# Minibinder design against an Algiphilus cupin

The target is a cupin domain-containing protein from Algiphilus sp., and the sequence used may represent only one domain of it.

Target sequence: MNGRVFAGLLWCGVIGFVAPHPLPAAEALLPADYGHFDLAAVRAELPKESDRAMVERRLVDNGGTGVRVFRVYRPIAAHYHHYSDTVLKVLAGEADLVIDGGEPLHVQPGDVVFWRAEVVHAVTGVRKGPVDFLAIDTPVRRPDDVQWAASP

Starting binder, 92 residues: LFNVPPEGDDPEKGREAMEELEEIYARGLKVFRDYYDNPNATPEEKAEALKRLKEVFEENRALKKKYPGYFEVLMDDVEHVIDQMIYYVETH

In silico complex, binder last:
Amino acid sequence: MNGRVFAGLLWCGVIGFVAPHPLPAAEALLPADYGHFDLAAVRAELPKESDRAMVERRLVDNGGTGVRVFRVYRPIAAHYHHYSDTVLKVLAGEADLVIDGGEPLHVQPGDVVFWRAEVVHAVTGVRKGPVDFLAIDTPVRRPDDVQWAASP
Amino acid sequence: LFNVPPEGDDPEKGREAMEELEEIYARGLKVFRDYYDNPNATPEEKAEALKRLKEVFEENRALKKKYPGYFEVLMDDVEHVIDQMIYYVETH
Repeated sequence: MNGRVFAGLLWCGVIGFVAPHPLPAAEALLPADYGHFDLAAVRAELPKESDRAMVERRLVDNGGTGVRVFRVYRPIAAHYHHYSDTVLKVLAGEADLVIDGGEPLHVQPGDVVFWRAEVVHAVTGVRKGPVDFLAIDTPVRRPDDVQWAASP
Repeated sequence: LFNVPPEGDDPEKGREAMEELEEIYARGLKVFRDYYDNPNATPEEKAEALKRLKEVFEENRALKKKYPGYFEVLMDDVEHVIDQMIYYVETH
């Protein structure tokens, strides 16, 4: 679920009331210029446990900048992104990352990591899970931008 | 398509799992890209893309159950990517 605040739209012949707003395509319009998000509240909406490896909540998707919170429950296979640079900040939990085939990096709350598009990265271990990240993408991620890579 | 090393105890099962996973993901990817490349998608085209992506999502989950011990991390990653494709279509 997105962390956007949805103002009620009202349709009627009386001031300020309108019929139901169209489906979430309007989300891309609403956060175009500015926003504010309580990250503790966003994190509280994510499941404590999941049968998925990760879940995410998009906060900003304005065509240029992506802002996401995601929760990782299990390792993520080595891959790179075709289009976007990524900045991550660890919000909670602890994980092991491998970036560009380097030595394992133990990350913990407050740490920031980043990589450019086409840099291979993986979450190789979840030490104190789940691990919550704030992610800033430049540009916003296309869902098909993932290319998996062999683990060295 | 995935460029990953073989996994699991039985090479033939590993090859079968990978072939099925590649077919499933390639189909999802095509559905997504056809939608993405259509700036004038109708509500009917949107509904069809969502239907087909949700089918691919469930096929991927079934594949993970069919081949325990073969590419489970990759199949989880593919699930997430398909879920993000669904989210995109729902919101665009």

The site on the target combines strand residues Met54, Glu56 and Arg58 with loops around Arg52, Arg74 to Ala77, and Arg142 to Ala150. The binder meets it mainly through helix 3, alongside helices 1 and 2 and an N-terminal loop. All structures and binding changes here are computed from predicted interfaces, not measured.

Each variant is built on the running best and compared with it. Residues belong to the binder unless identified as the target's.

## 1. Phe32→Met and Tyr87→Arg

Phe32, in helix 1, rests on target Pro143 and Asp144, while Tyr87, in helix 3, lies against target Arg58. The variant scores below the starting design and is dropped. The pose shifts, Met32 reaches only the proline, and Arg87 turns to a salt bridge with target Glu27. Lost aromatic packing may be the cost, but the replacements cannot be separated here.

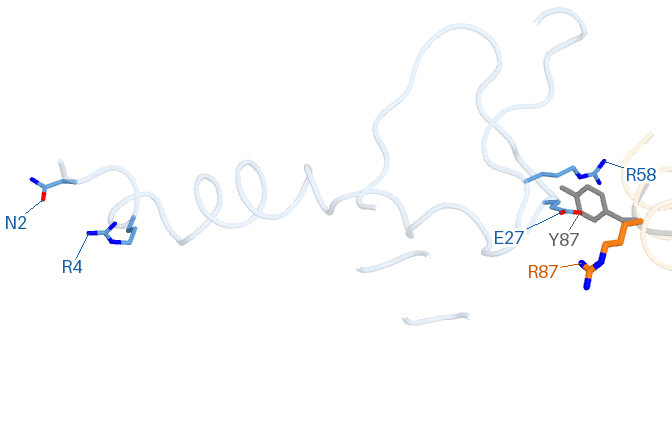
Tyr87→Arg near target Glu27 and Arg58, with the old side chain gray, the new one orange and target residues blue. These views use one predicted model apiece and draw its polar contacts as dashes; the text goes by what most predictions agree on, which may be fewer bonds.

## 2. Gln84→Ser and Met85→Phe

In helix 3, Gln84 touches target Glu56 and Pro143 and hydrogen-bonds to target Arg58. Met85 contacts target Pro143 and Asp144. Predicted binding is improved, and this variant becomes the running best. In a shifted pose, Ser84 keeps only the hydrogen bond, while Phe85 covers the same residues as methionine did. An aromatic ring may suit the proline surface better, though either replacement could be responsible.

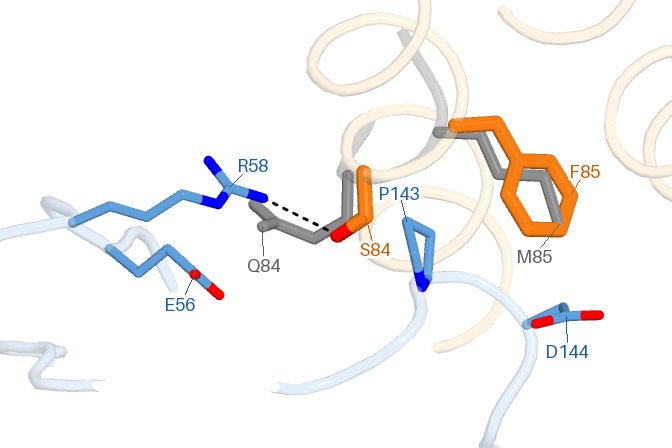
Gln84→Ser and Met85→Phe with target Glu56, Arg58, Pro143 and Asp144.

## 3. Pro39→Asp and His80→Glu

Pro39 sits in a loop without steady target contact. His80, in helix 3, lies on target Met54 and Glu56 and hydrogen-bonds to the latter. The pair is expected to reduce affinity sharply and is discarded. Asp39 stays clear of the target, and Glu80 abandons both strand residues for a salt bridge with target Arg52. Repulsion from the target's Glu56 is a plausible cause, although losing proline could also loosen the binder's loop.

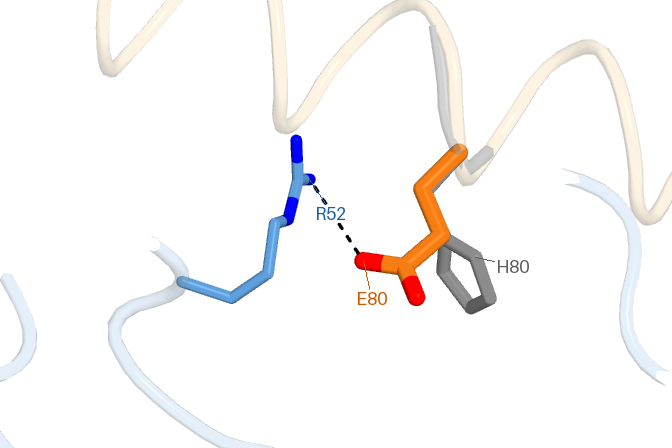
His80→Glu near target Arg52, with the old binder laid onto the new pose.

## 4. Phe32→Ala and Lys64→Gln

Phe32 covers target Pro143 and Asp144, and Lys64, in helix 2, sits near the like-charged target Arg74. This variant scores far below the running best and is set aside. No reliable pose emerges, so its contacts cannot be read. Stripping the ring down to a methyl group seems likelier to hurt than removing a repulsive charge, but that is an inference.

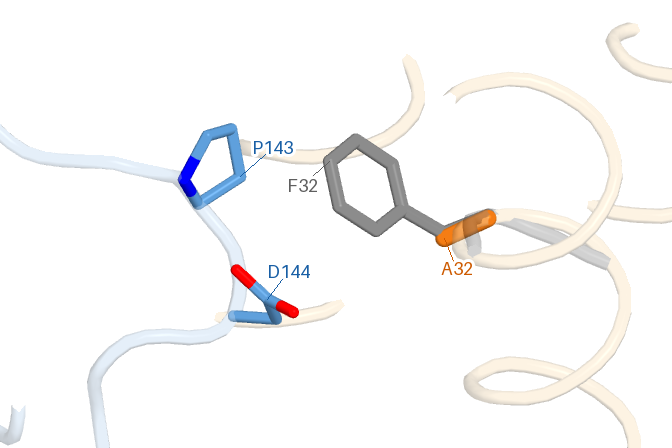
Phe32→Ala by target Pro143 and Asp144, with the variant laid onto the earlier design's pose.

## 5. Phe32→Leu

Here the ring against target Pro143 and Asp144 is exchanged for a branched hydrophobic side chain. The variant underperforms in silico by a wide margin and is not kept. Leu32 still touches both residues, although neighboring Phe85 loses target Asp144. The contacts explain little of so large a drop, which suggests that shape matters here as well as hydrophobicity.

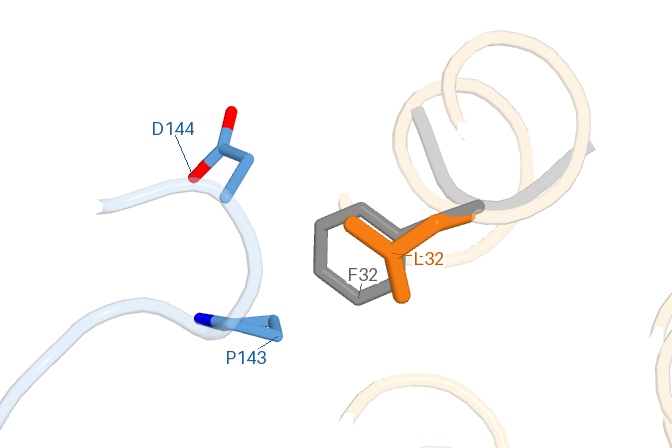
Phe32→Leu with target Pro143 and Asp144.

## 6. Asp77→Ser

Asp77, in helix 3, touches target Ile76, Ala77 and Trp148 and hydrogen-bonds to that alanine's backbone. The replacement is predicted to boost binding and is carried forward. Ser77 retains the hydrogen bond and the tryptophan contact. As the pose shifts, Val73 gains target Pro75 and Leu74 gains target Ala77. A small, neutral hydroxyl probably satisfies the backbone without burying a charge among nonpolar residues.

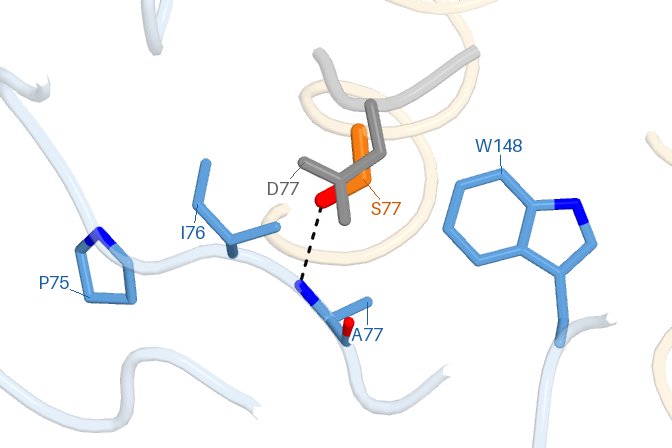
Asp77→Ser with target Pro75, Ile76, Ala77 and Trp148.

## 7. Phe32→Met and Asp76→Ser

Phe32 sits on target Pro143 and Asp144, while Asp76, in helix 3, touches target Ala53 and forms a salt bridge with target Arg74. Predicted binding is essentially unchanged, so the running best stands. Met32 holds only the proline, which Tyr36 now also contacts, and Ser76 merely grazes the alanine. Flexible methionine may adapt where leucine cannot, and the salt bridge may be dispensable, although offsetting effects are possible.

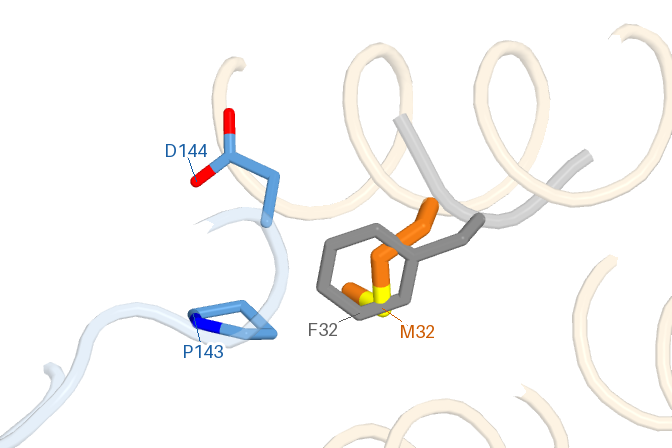
Phe32→Met with target Pro143 and Asp144.

## 8. Asn3→Phe

Asn3, in the N-terminal loop, only brushes target Ala150 in the running best. The variant scores about level with it and is not adopted. Phe3 makes the same faint contact, so the ring apparently finds no surface to cover.

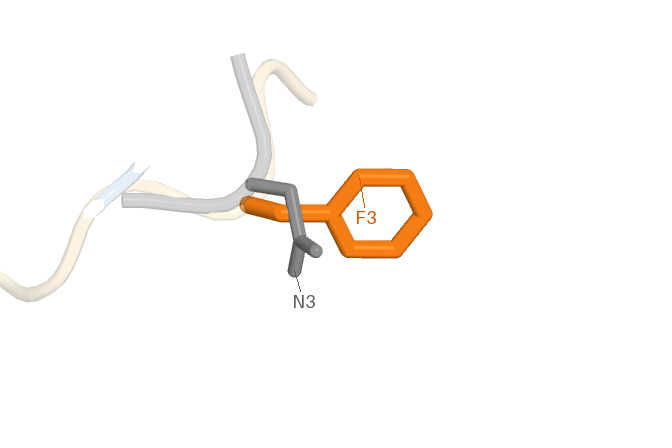
Asn3→Phe, with no target residue close enough to be drawn.

## 9. Met18→Leu and Asp83→Glu

Met18, in helix 1, has no steady target contact, and Asp83, in helix 3, forms a salt bridge with target Arg52. Together the replacements are expected to enhance affinity, giving a new running best. Glu83 keeps the bridge and now also packs along the arginine, plausibly thanks to its extra methylene. Asn3 also gains backbone hydrogen bonds with target Trp148 and Ala150. Leu18 remains off the interface, though an indirect contribution cannot be excluded.

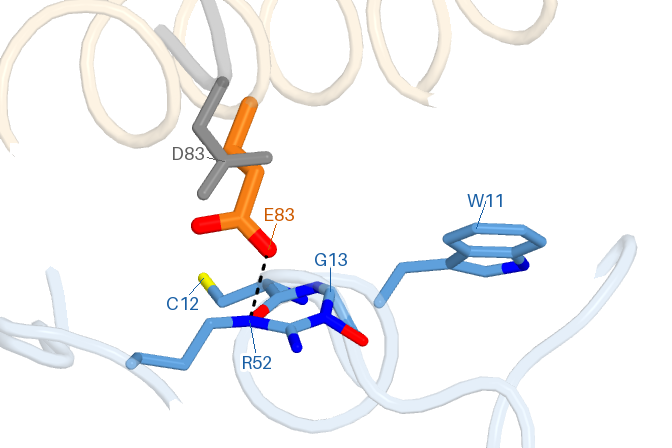
Asp83→Glu with target Arg52, Trp11, Cys12 and Gly13.

## 10. Val73→Ala and Ser77→Ala

In helix 3, Val73 spans target Pro75, Ile76 and Ala77, and Ser77 hydrogen-bonds to the target's Ala77 backbone while touching target Trp148. Predicted binding is greatly reduced, and neither replacement is kept. The pose moves, with Ala73 scarcely reaching the proline and the binder's Ala77 retaining only the tryptophan contact. Lost nonpolar packing and the missing hydroxyl may both contribute.

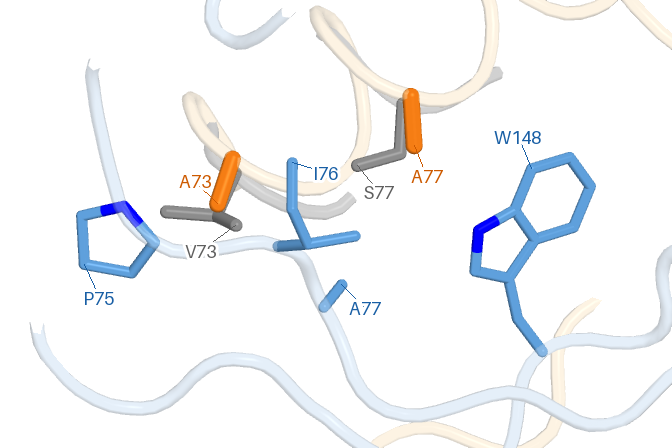
Val73→Ala and Ser77→Ala with target Pro75, Ile76, Ala77 and Trp148.

## 11. Glu83→Trp

Glu83 lies along target Arg52 and pairs with its charge. With tryptophan, the design underperforms in silico, so glutamate stays. Trp83 touches target Arg52 and Glu56 but cannot form a salt bridge, and Ser84 loses its hydrogen bond to target Arg58. Added bulk seems a poor substitute for complementary charge.

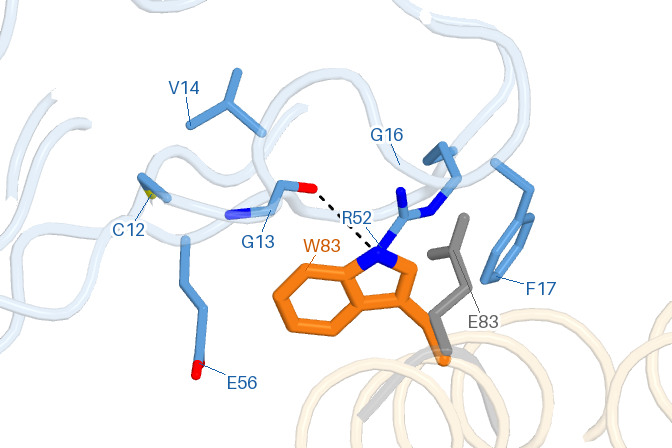
Glu83→Trp with target Arg52, Glu56 and nearby residues including Val14 and Phe17.

## 12. Phe2→Ile and Asn3→Trp

Phe2 leans on target Trp148, while Asn3 touches target Ala149 and pairs backbone to backbone with target Trp148 and Ala150. The variant scores well below the running best and is dropped. In a shifted pose, Ile2 has no steady contact, Trp3 hardly reaches target Ala150, and Leu1 loses its hydrogen bond to target Gln147. The N-terminal loop appears to peel away, perhaps for lack of an aromatic anchor at position 2.

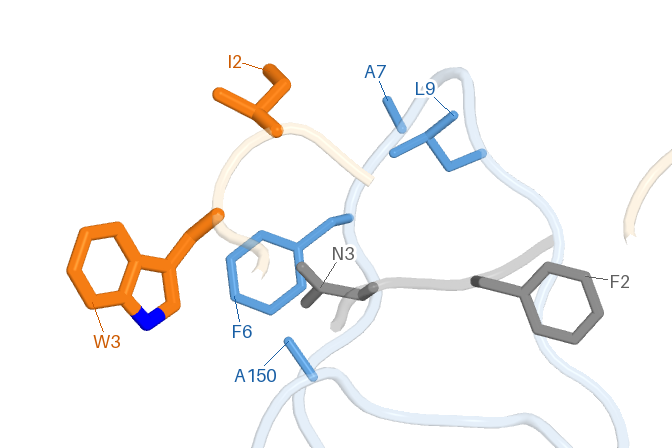
Phe2→Ile and Asn3→Trp near target Phe6, Ala7, Leu9 and Ala150, with the old binder laid onto the new pose.

## 13. Asn3→Trp and Thr91→Leu

Asn3 runs alongside target Trp148 to Ala150, whereas Thr91, near the end of helix 3, makes no steady target contact. The combination is predicted to diminish binding and is not retained. Trp3 keeps the backbone hydrogen bond with target Ala150 but loses the other contacts, and Leu91 stays off the interface. The bulky ring may disturb the backbone pairing that appeared in variant 9. The milder drop than in variant 12 points to an additional cost from replacing Phe2.

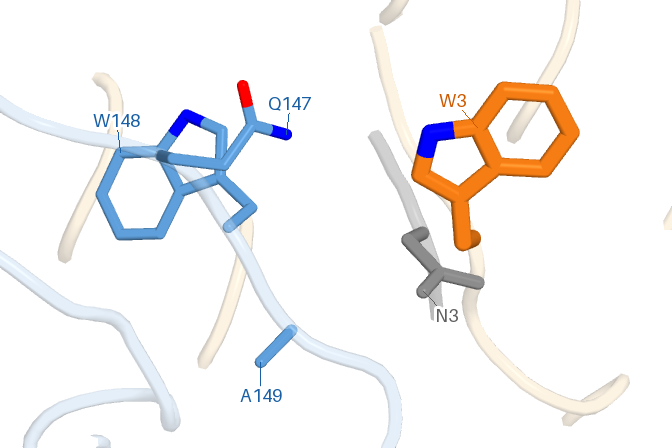
Asn3→Trp with target Gln147, Trp148 and Ala149.

## 14. Phe2→Ile and Val81→Met

Phe2 and Val81, the latter in helix 3, both press against target Trp148. A large reduction in affinity is expected, and the running best is kept. Met81 adds a contact with target Val146, but the pose shifts, Ile2 again finds no steady partner, and Leu1 and Asn3 lose backbone hydrogen bonds. The repeated loosening implicates Phe2→Ile, though it is never tested alone.

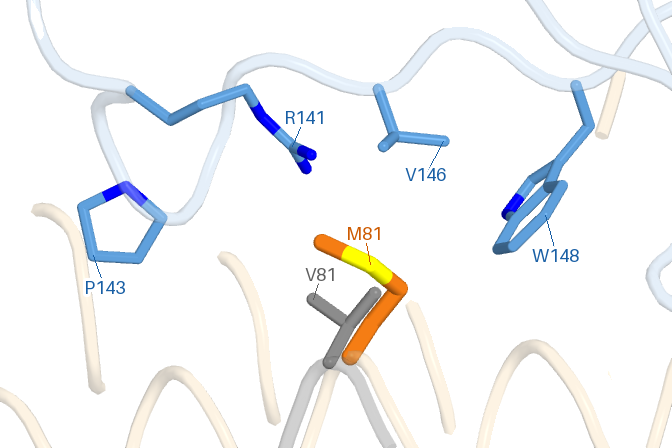
Val81→Met with target Arg141, Pro143, Val146 and Trp148.

## 15. Asp76→Gln and Glu83→Leu

Asp76 and Glu83 form salt bridges with target Arg74 and Arg52, respectively. The variant scores far below the running best and is discarded. Gln76 hydrogen-bonds to the backbone of target Asp51 and touches target Arg52, Ala53 and Arg74, while Leu83 only packs against target Arg52. The pose shifts, and His80 and Ser84 lose their hydrogen bonds. Given variants 7 and 11, losing the charge at 83 is a likely contributor, though glutamine may also displace the helix.

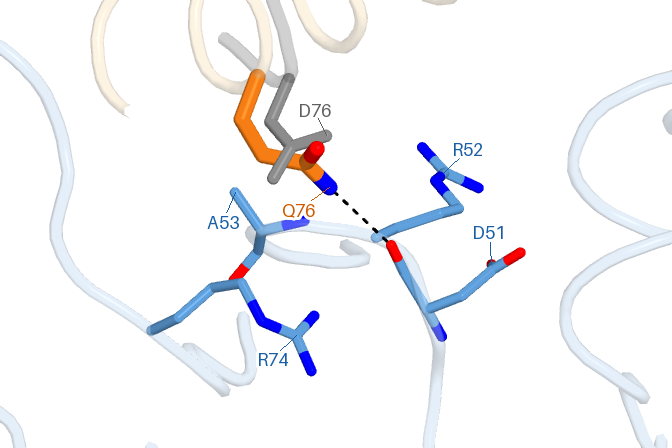
Asp76→Gln with target Asp51, Arg52, Ala53 and Arg74.

## 16. Arg33→Met

Arg33, in helix 1, forms a salt bridge with target Asp144 despite lying near the positively charged target Arg142. Methionine is predicted to diminish binding substantially, so arginine remains. Met33 still touches the aspartate, but Phe32 and Phe85 no longer do. The salt bridge probably outweighs the nearby repulsion and helps seat this target loop against both rings.

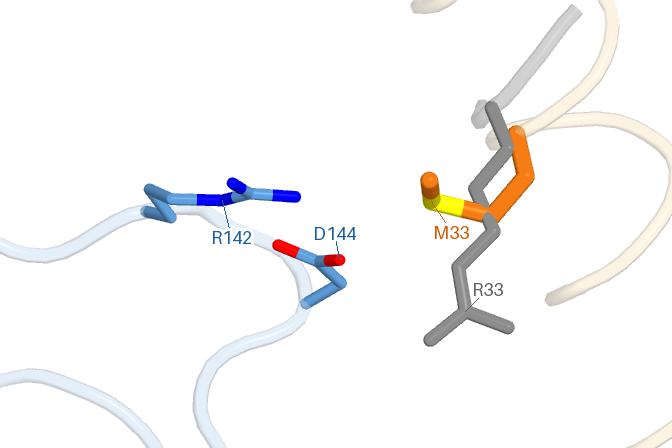
Arg33→Met with target Arg142 and Asp144.

## 17. Leu1→Met

Leu1 makes a backbone hydrogen bond to target Gln147. Predicted binding is about the same, and leucine is kept. Met1 preserves the bond, as expected for a contact made by the main chain.

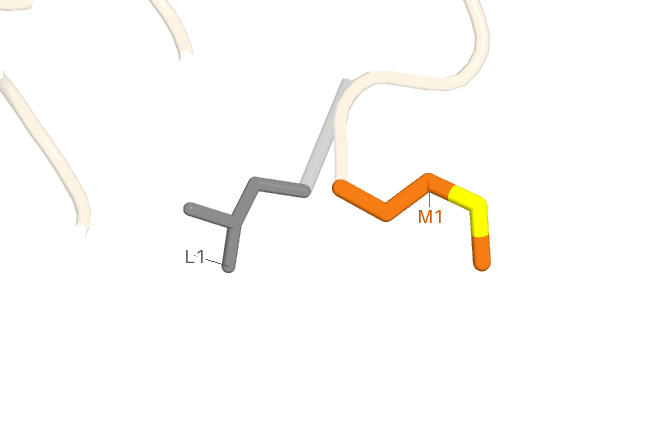
Leu1→Met, with no target residue close enough to be drawn.

## Final design

The overall best is variant 9, carrying Met18→Leu, Asp77→Ser, Asp83→Glu, Gln84→Ser and Met85→Phe. It scores far above the starting design, with a confidently predicted interface.

Final sequence: LFNVPPEGDDPEKGREALEELEEIYARGLKVFRDYYDNPNATPEEKAEALKRLKEVFEENRALKKKYPGYFEVLMDSVEHVIESFIYYVETH

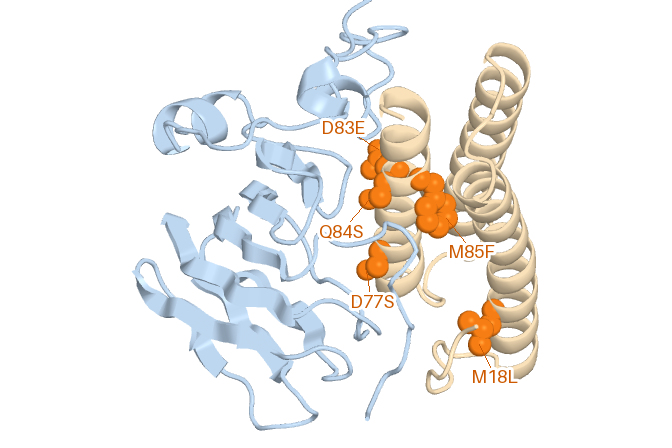
The final complex, with the target pale blue, the binder pale orange and side chains that differ from the start as orange spheres.

## What the predictions favor

The predictions favor a binder that packs around two target landmarks. Target Trp148 is surrounded by Phe2, Tyr25, Leu74, Val78 and Val81, with the N-terminal backbone paired alongside it. Target Pro143 takes the rings of Phe32, Phe85 and Tyr88. Methionine at 32 is tolerated in one combination, whereas leucine fares badly.

The clearest polar preferences, each tested alone, are Arg33 against target Asp144, Glu83 against target Arg52, and a small, neutral Ser77 bonding to the target's Ala77 backbone. Paired replacements also support Val73 on the target's Pro75 loop, His80 beside target Glu56, and Ser84 together with Phe85. Position 1 accepts leucine or methionine, and the charge at 76 appears less critical.

The predictions argue against neutralizing position 33 or 83, placing an acid at 77 or 80, and giving up the ring at 2. Extra bulk at position 3 brings no predicted benefit.